Researcher: The site we want to cover, on the CUB domain of human low-density lipoprotein receptor-related protein 3, mixes tyrosine rings, positively charged arginines and exposed loop backbone. A small helical binder has to shelter the rings from water while finding partners for the polar groups around them.

The target sequence is CGRRLGSFYGSFASPDLFGAARGPSDLHCTWLVDTQDSRRVLLQLELRLGYDDYVQVYEGLGERGDRLLQTLSYRSNHRPVSLEAAQGRLTVAYHARARSAGHGFNATYQVK

The starting minibinder is SGELIDKLMDLVIDIEAEMGLSESIRDQIFDVFDELVEAFDDGFDKKALKKVAKNARKQLKKLDKNKGGIFTRFYDALTNSPKFKKLLN

The two are predicted to dock like this:
């Protein structure tokens, strides 16, 4: 799950946003944002993660450990989260444990 | 994690936010609950919740320098809330 986004601004959400039912398997969803612009990208997240769920945000395309900006957990629920990535590219990875009662996340991004 | 854990941690967040706790105090509270919840494997039930609440009182009290400090006040706010009482029933 997840998709590639190429606009200068946009939004996306986890498939379990607002408590959509989970199957018996863990989720690992990836969004690739490539604005094809050299300016920075501002990412804003709203999180409703279950206890064992997490979101990782990377600079650039792909889930490269040396480009990890932040790992976000339930501790950031109900609080606005803002991050920036250079070179107009970022990756958002969502991990949810099977049978989690989490409600996922919503994201918006824009070129600055 | 189960639904009961998720509801507990949502309530912890609600209470710390209502009290306006600093990031440092908030993170210490989360560390306590993480440690206690992670001692249980799958199947976090109401018996486990009661154990977590009991042990959380001890751990939070240890963090206070003085009797009745901010961590104890957080615990009292949490366990006296109607939502917490509903989790036990």
């Amino acid at each position: 799950c997840g998709r590639r986004l190429g606009s200068f601004y946009g939004s996306f959400a986890s498939p379990d946003l607002f408590g959509a039912a989970r199957g018996p398997s863990d989720l690992h969803c990836t969004w690739l944002v490539d604005t094809q612009d050299s300016r920075r990208v501002l990412l804003q997240l709203e999180l409703r993660l279950g206890y064992d769920d997490y979101v990782q945000v990377y600079e650039g395309l792909g889930e490269r450990g040396d480009r990890l900006l932040q790992t976000l957990s339930y501790r950031s629920n109900h609080r606005p989260v803002s991050l920036e990535a250079a070179q107009g590219r970022l990756t958002v990875a969502y991990h949810a444990r099977a049978r989690s009662a989490g409600h996922g996340f919503n994201a918006t991004y824009q070129v600055k | 994690s189960g639904e009961l854990i998720d509801k507990l941690m949502d309530l912890v967040i609600d209470i710390e936010a209502e009290m306006g706790l600093s990031e440092s105090i908030r993170d210490q509270i989360f560390d306590v609950f993480d440690e206690l919840v992670e001692a249980f494997d799958d199947g976090f039930d109401k018996k486990a919740l009661k154990k977590v609440a009991k042990n959380a009182r001890k751990q939070l009290k240890k963090l206070d320098k003085n009797k009745g400090g901010i961590f104890t006040r957080f615990y009292d706010a949490l366990t006296n809330s109607p939502k917490f009482k509903k989790l036990l029933n």

How do they fit together?

Modeller: All the structures and binding effects here are computed, not measured, and may be mistaken. The binder's first helix lays Ile5, Met9 and Ile13 across target Tyr51 and Tyr74. Its second helix adds Phe30 and Val37 against those rings, while Asp31 and Asp34 pair with target Arg75. We compare each mutant with the parent sequence, meaning the best design so far.

Researcher: What happens with p.Asp6Asn + p.Arg26Phe + p.Lys50Arg?

Modeller: That mutant underperforms badly in silico and has no reliable placement on the target. In the parent, binder Asp6 hydrogen-bonds to the backbone of target Tyr51 and Ala101, binder Arg26 bonds to the backbone of target Arg75, and binder Lys50 makes no lasting contact. Phenylalanine cannot supply arginine's hydrogen bond, but with the substitutions made together, none can be singled out.

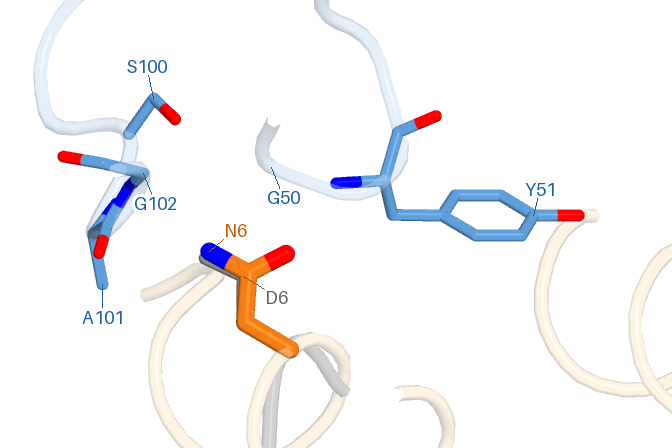
The p.Asp6Asn site, with the mutant overlaid on the parent's pose near target Gly50, Tyr51 and Ala101, shows the old side chain in gray, the new in orange and target residues in blue. Here and below, any dashes link polar atoms that lie close in one sampled model; the discussion ignores those that don't recur across predictions.

Researcher: And p.Glu16Lys, in the first helix?

Modeller: It is predicted to be very harmful, leaving the binding arrangement uncertain. Binder Glu16 has no steady partner on the target, so no lost contact explains this. Possibly a new positive charge is unwelcome near an arginine-bearing surface.

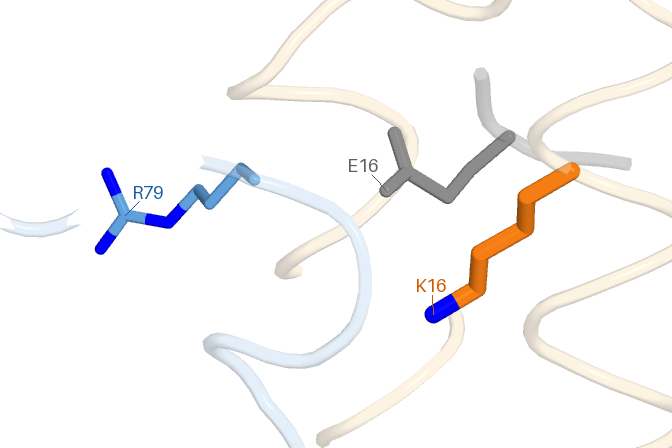
Binder p.Glu16Lys is shown with target Arg79.

Researcher: How does p.Met9Gln fare?

Modeller: It underperforms by a wide margin in silico. Binder Met9 lies against both target Tyr51 and Tyr74, whereas the glutamine mutant finds no convincing fit. The side chains are similar in length, so the likely problem is putting a polar amide where the rings need a nonpolar cover.

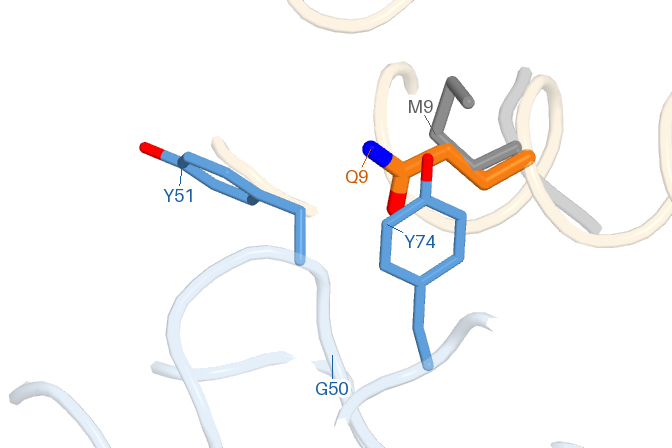
Binder p.Met9Gln is shown with target Gly50, Tyr51 and Tyr74.

Researcher: What about p.Asp6Asn alone?

Modeller: This is predicted to be helpful, and the mutant becomes the parent sequence. Binder Asn6 still rests against target Gly50 and Ala101 and bonds to the Tyr51 backbone, though the bond to Ala101 goes. Binder Ser1 also loses its contact with target Tyr51 and a hydrogen bond to Asp52. Those losses don't explain a gain, but a neutral amide may be easier to bury against this backbone than a carboxylate. The earlier triple mutant's trouble therefore seems to involve its other substitutions.

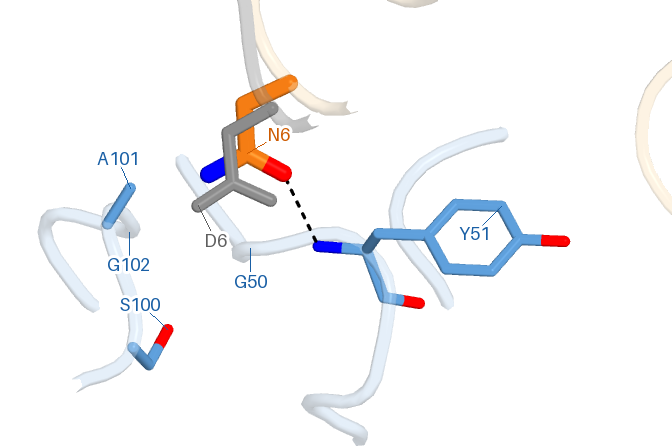
Binder p.Asp6Asn is shown with target Gly50, Tyr51 and Ala101.

Researcher: What does p.Phe30Trp do?

Modeller: The prediction is that it does serious harm. Binder Phe30 sits against target Tyr74 and Arg75, and with tryptophan there is no dependable model of the complex. Both are aromatic, so the larger ring system probably doesn't fit the space.

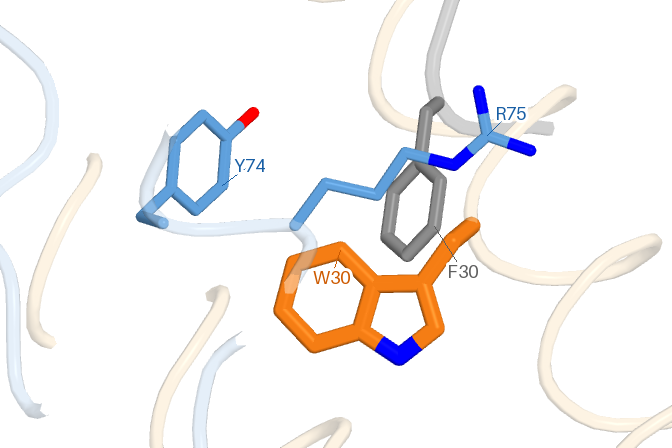
Binder p.Phe30Trp is shown with target Tyr74 and Arg75.

Researcher: And p.Asp34Trp?

Modeller: This mutant falls far below the parent in silico. Binder Asp34 nestles against target Tyr51 and Tyr74, hydrogen-bonds to both and forms a salt bridge with Arg75. Tryptophan removes the carboxylate and adds considerable bulk, which plausibly explains why no clear docking remains.

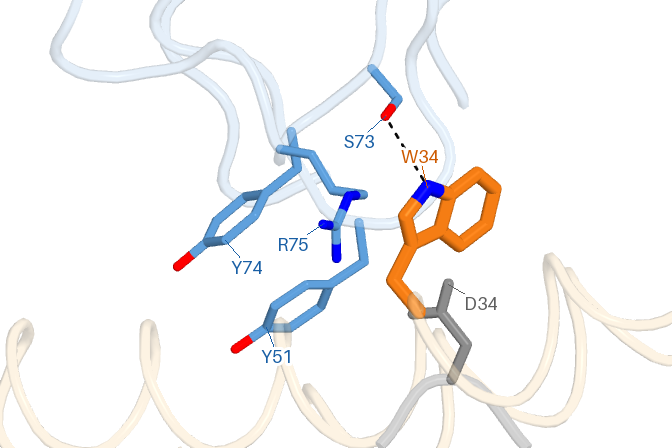
Binder p.Asp34Trp is shown with target Tyr51, Tyr74 and Arg75.

Researcher: What about p.Gln59Glu, in the third helix?

Modeller: It is predicted to be harmless, with no real gain either. Neither glutamine nor glutamate at this binder position keeps contact with the target, so the added charge has no evident partner there. The parent sequence stays.

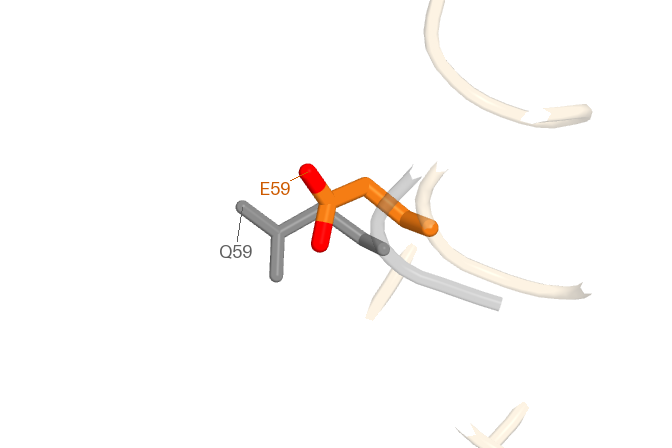
Binder p.Gln59Glu is shown, with no target residue near enough to draw.

Researcher: And its neighbour, p.Lys58Arg?

Modeller: That performs about level with the parent in silico and isn't kept. The charge is conserved, and neither side chain engages the target. Elsewhere, binder Arg26 stops leaning on target Arg79, without noticeable cost.

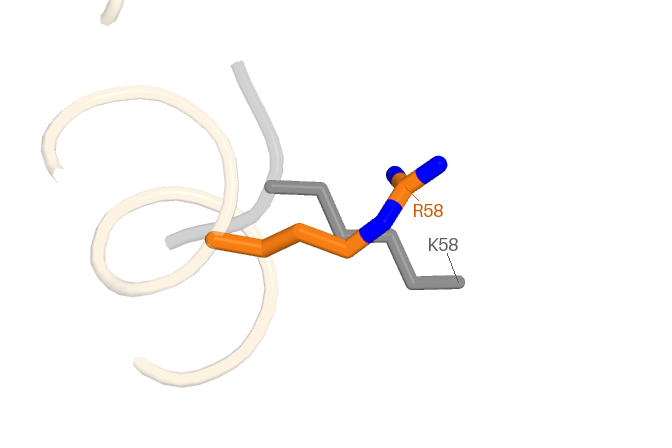
Binder p.Lys58Arg is shown, with no target residue within drawing range.

Researcher: How does p.Asp34Phe compare?

Modeller: It is predicted to be severely harmful, and the binder has no trustworthy position on the target. Phenylalanine is smaller than tryptophan, but it cannot hydrogen-bond to the target's tyrosines or neutralize Arg75. Together, these mutants suggest that this spot needs a compact polar group despite the rings around it.

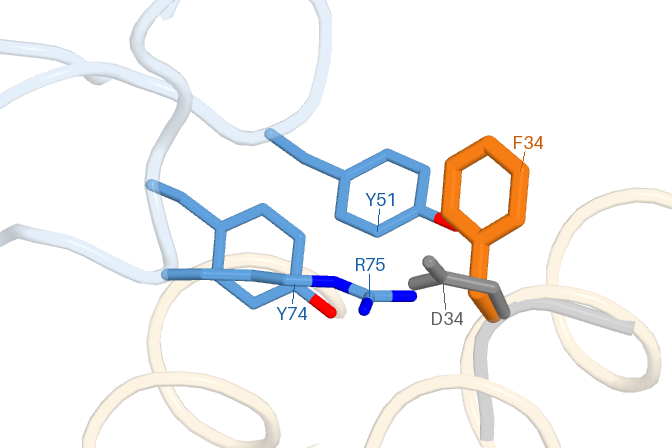
Binder p.Asp34Phe is overlaid on the parent's pose beside target Tyr51, Tyr74 and Arg75.

Researcher: What is the effect of p.Asp31Tyr?

Modeller: The mutant underperforms in silico. Binder Asp31 forms a salt bridge with target Arg75, which tyrosine only grazes. The binder shifts: its Asn6 and Asp10 reach target Arg97, and Asp10 bonds to the Tyr51 backbone. Meanwhile, binder Asn6 loses that backbone bond and its contact with target Gly50, and binder Ile5 leaves Tyr51. The new contacts apparently don't repay the losses.

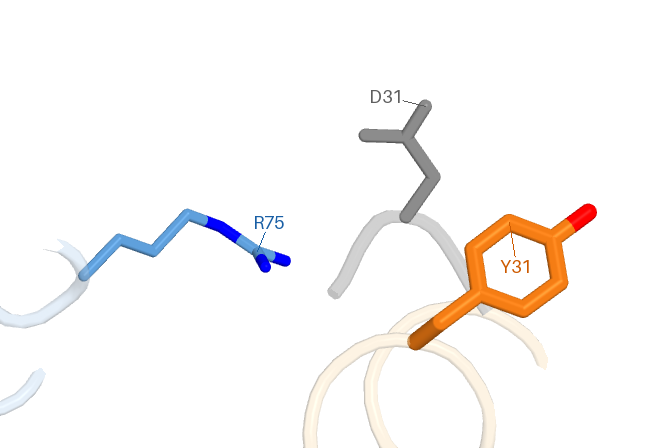
Binder p.Asp31Tyr is shown with target Arg75.

Researcher: And p.Ile13Phe?

Modeller: A large harmful effect is predicted. Binder Ile13 rests on target Tyr74, but the phenylalanine mutant's placement is unresolved. Since both side chains are hydrophobic, shape is the likelier issue, with a long, rigid ring perhaps crowding the tyrosine.

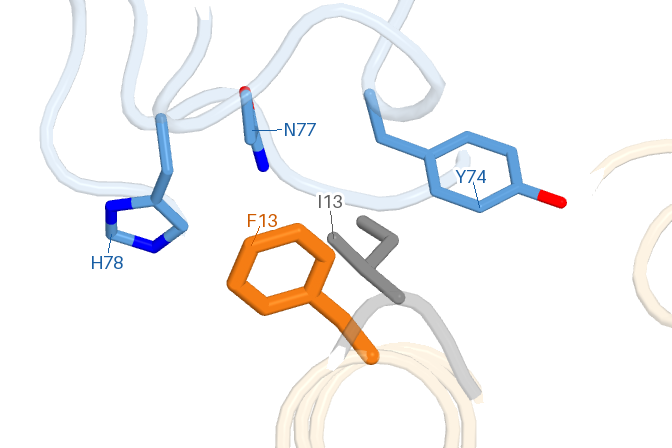
Binder p.Ile13Phe is shown with target Tyr74, Asn77 and His78.

Researcher: What comes of p.Ile5Phe + p.Met9Tyr + p.Val37Met?

Modeller: In silico, the combination underperforms heavily. Binder Phe5 still meets target Tyr51, and binder Tyr9 still meets Tyr51 and Tyr74, but binder Met37 loses valine's contact with Tyr51. The pose moves, separating binder Asp34 from target Tyr51 and binder Arg26 from target Arg79. The added bulk may displace the polar contacts, though no single substitution can be blamed.

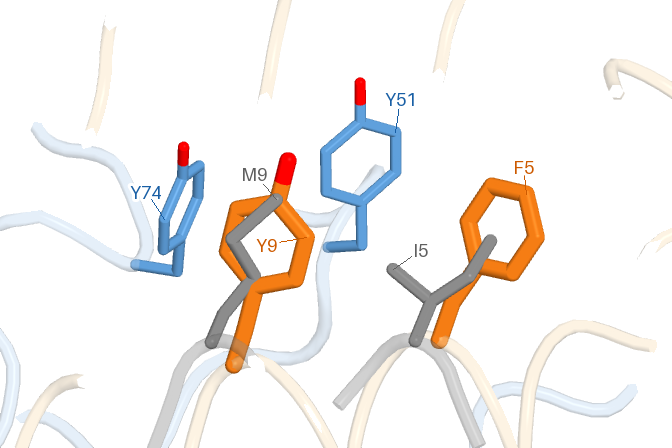
Binder p.Met9Tyr and p.Ile5Phe are shown with target Tyr51 and Tyr74.

Researcher: What about p.Ser1Trp, at the amino terminus?

Modeller: It is predicted to be strongly harmful. Binder Ser1 just brushes target Arg99, whereas tryptophan lies against target Arg97. An aromatic ring can pair well with arginine, so the contacts don't account for the drop. Gaining a contact need not improve a design.

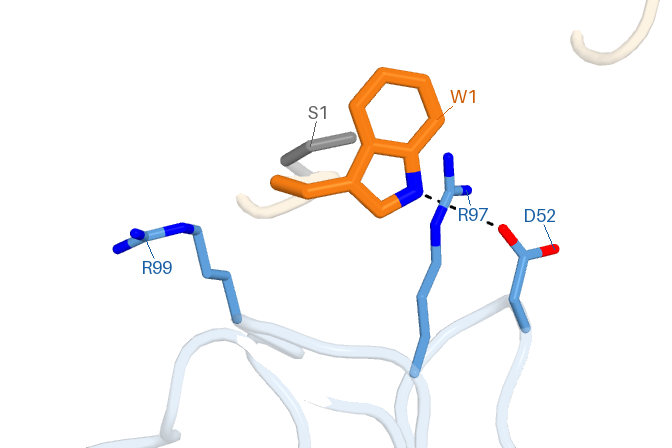
Binder p.Ser1Trp is shown with target Asp52, Arg97 and Arg99.

Researcher: And p.Asp10His?

Modeller: It greatly underperforms the parent in silico. Binder Asp10 only skims target Asn77 and His78, while histidine presses against target Ala101 and bonds to its backbone. The binder moves, bringing its Ala17 onto target His78 but taking its Asn6 off target Gly50 and Ala101 and loosening its Asp34 from target Tyr74. Histidine seems to win its contact at the expense of better ones.

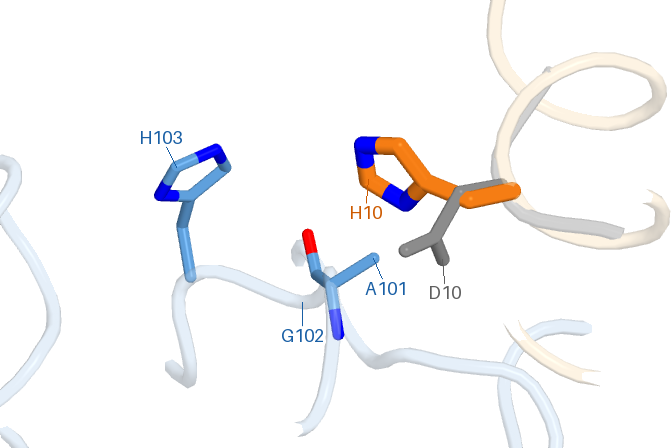
Binder p.Asp10His is shown near target Ala101, Gly102 and His103, with the parent overlaid on the mutant's pose.

Researcher: How does p.Arg26Trp turn out?

Modeller: It is predicted to be harmful. Tryptophan keeps the contact with target Arg79 and removes a pairing of like charges, but loses the hydrogen bond to the target's Arg75 backbone. Binder Ile13 also comes away from target Tyr74. Arginine's bond may be worth more than its repulsion costs, which would also fit the earlier mutant containing Phe26.

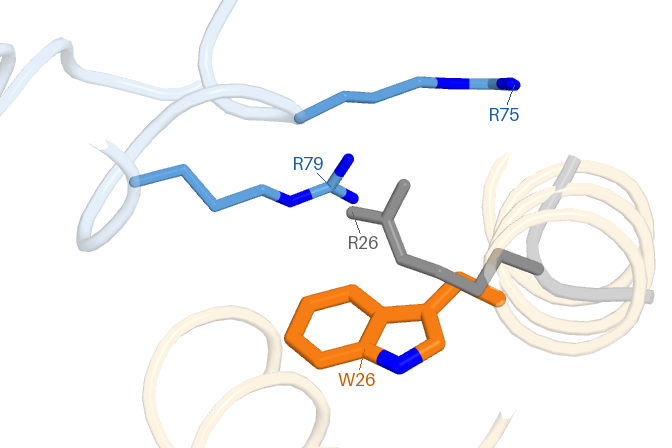
Binder p.Arg26Trp is shown with target Arg75 and Arg79.

Researcher: What happens with p.Asp31Arg?

Modeller: The mutant underperforms drastically in silico, with no settled binding mode. The binder's salt-bridge partner for target Arg75 is replaced by a positive charge that should repel it. Taken with the milder loss for neutral tyrosine, this suggests that negative charge matters here.

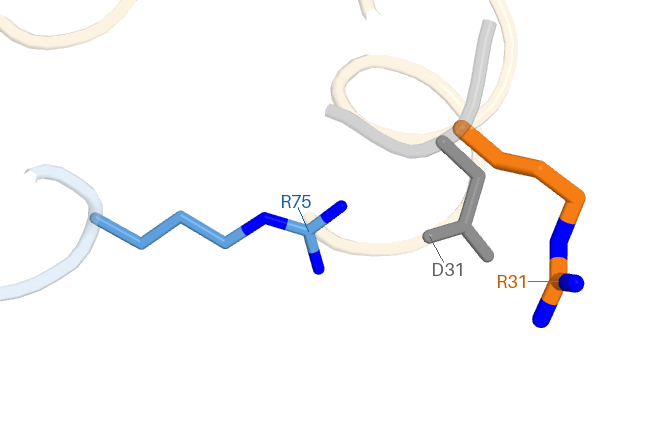
Binder p.Asp31Arg is shown with target Arg75.

Researcher: And p.Phe30Leu?

Modeller: Harmful, according to the prediction. Binder Leu30 still reaches target Arg75 but no longer touches Tyr74. With leucine apparently too small and tryptophan too large, phenylalanine looks well matched to this gap.

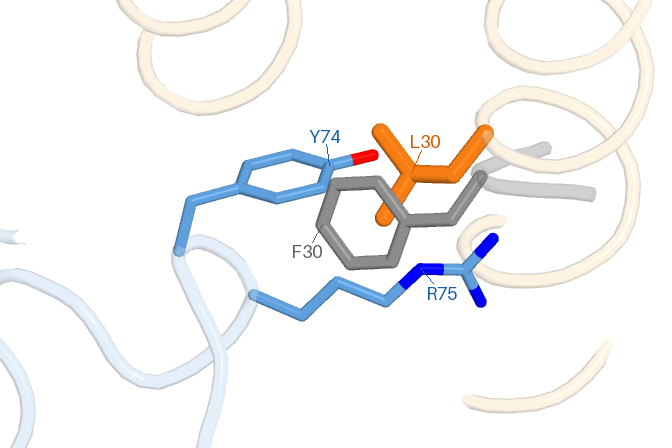
Binder p.Phe30Leu is shown with target Tyr74 and Arg75.

Researcher: What about p.Gly2Ser + p.Asp27Asn + p.Lys58Arg?

Modeller: This mutant outperforms the parent in silico, and all three substitutions carry forward. Binder position 2 lightly touches target Ala101 before and after, position 27 does likewise with target Arg75, and position 58 stays out of contact. Elsewhere, binder Ser1 returns to target Tyr51, and binder Asn6 gains a bond to the target's Ala101 backbone. Since p.Lys58Arg alone made no difference, the others may matter more, but neither is tested separately.

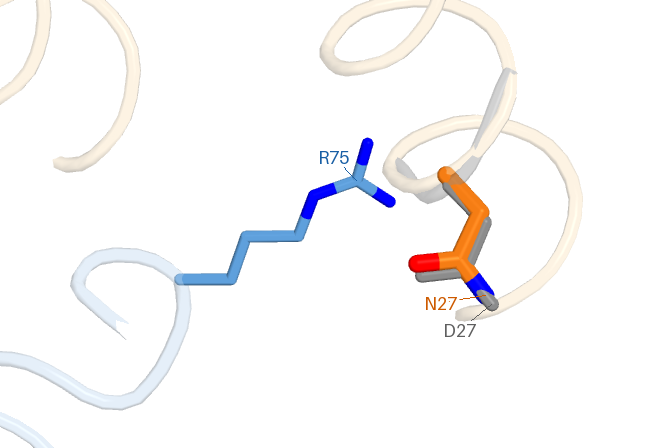
Binder p.Asp27Asn is shown with target Arg75.

Researcher: And p.Glu16Gln?

Modeller: It is predicted to be helpful and is kept. Neither residue holds a target contact, and binder Asn6 loses its bond to target Ala101 again, so contacts don't explain the improvement. Lysine fared very poorly here in an earlier parent, so a neutral side chain may suit this position better than either charge.

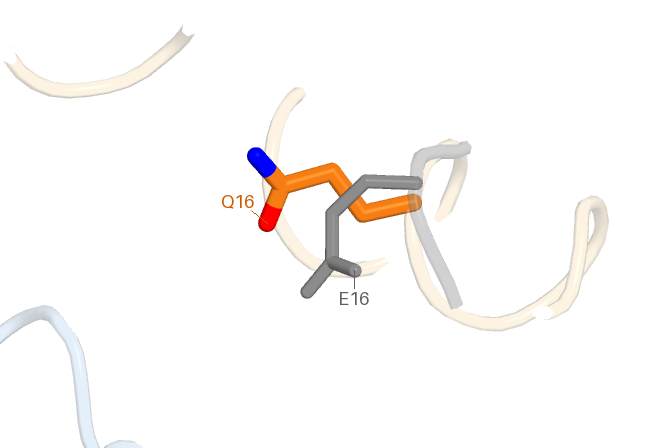
Binder p.Glu16Gln is shown, with no target residue close enough to include.

Researcher: Which design is best overall?

Modeller: The one carrying p.Gly2Ser + p.Asp6Asn + p.Glu16Gln + p.Asp27Asn + p.Lys58Arg. It far outperforms the starting design in silico, and its interface is predicted with confidence.

Its sequence is SSELINKLMDLVIDIQAEMGLSESIRNQIFDVFDELVEAFDDGFDKKALKKVAKNARRQLKKLDKNKGGIFTRFYDALTNSPKFKKLLN

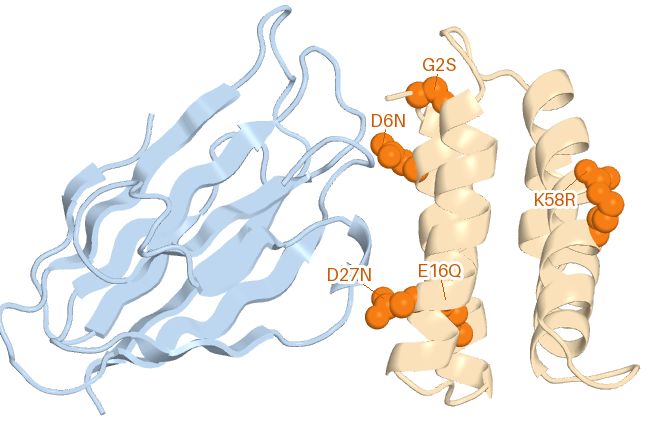
The final complex has the target in pale blue, the binder in pale orange and the side chains that differ from the start as orange spheres.

Researcher: So what does this target want from a binder?

Modeller: The predictions favor a closely fitted nonpolar cover for target Tyr51 and Tyr74, supplied by binder Ile5, Met9, Ile13, Phe30 and Val37. Beside it, they favor small acids at binder positions 31 and 34 to pair with target Arg75, with Asp34 also bonding to both tyrosines. Neutral Asn6 suits the target's Tyr51 backbone, and binder Arg26 supplies a bond to the Arg75 backbone. Around the edge, the final model has binder Glu38 bonding to target Tyr51, Asp10 to His78 and Asn27 to Arg75, while binder Glu23 pairs with target Arg79.

The predictions disfavor larger rings at binder positions 13 and 30, shrinking Phe30, a polar amide at 9, positive charge at 16 or 31, and aromatic replacements at 1, 10, 26, 31 or 34. They favor keeping the core's shape and its acids, with modest changes around it, such as amides in place of the acids at 6 and 16.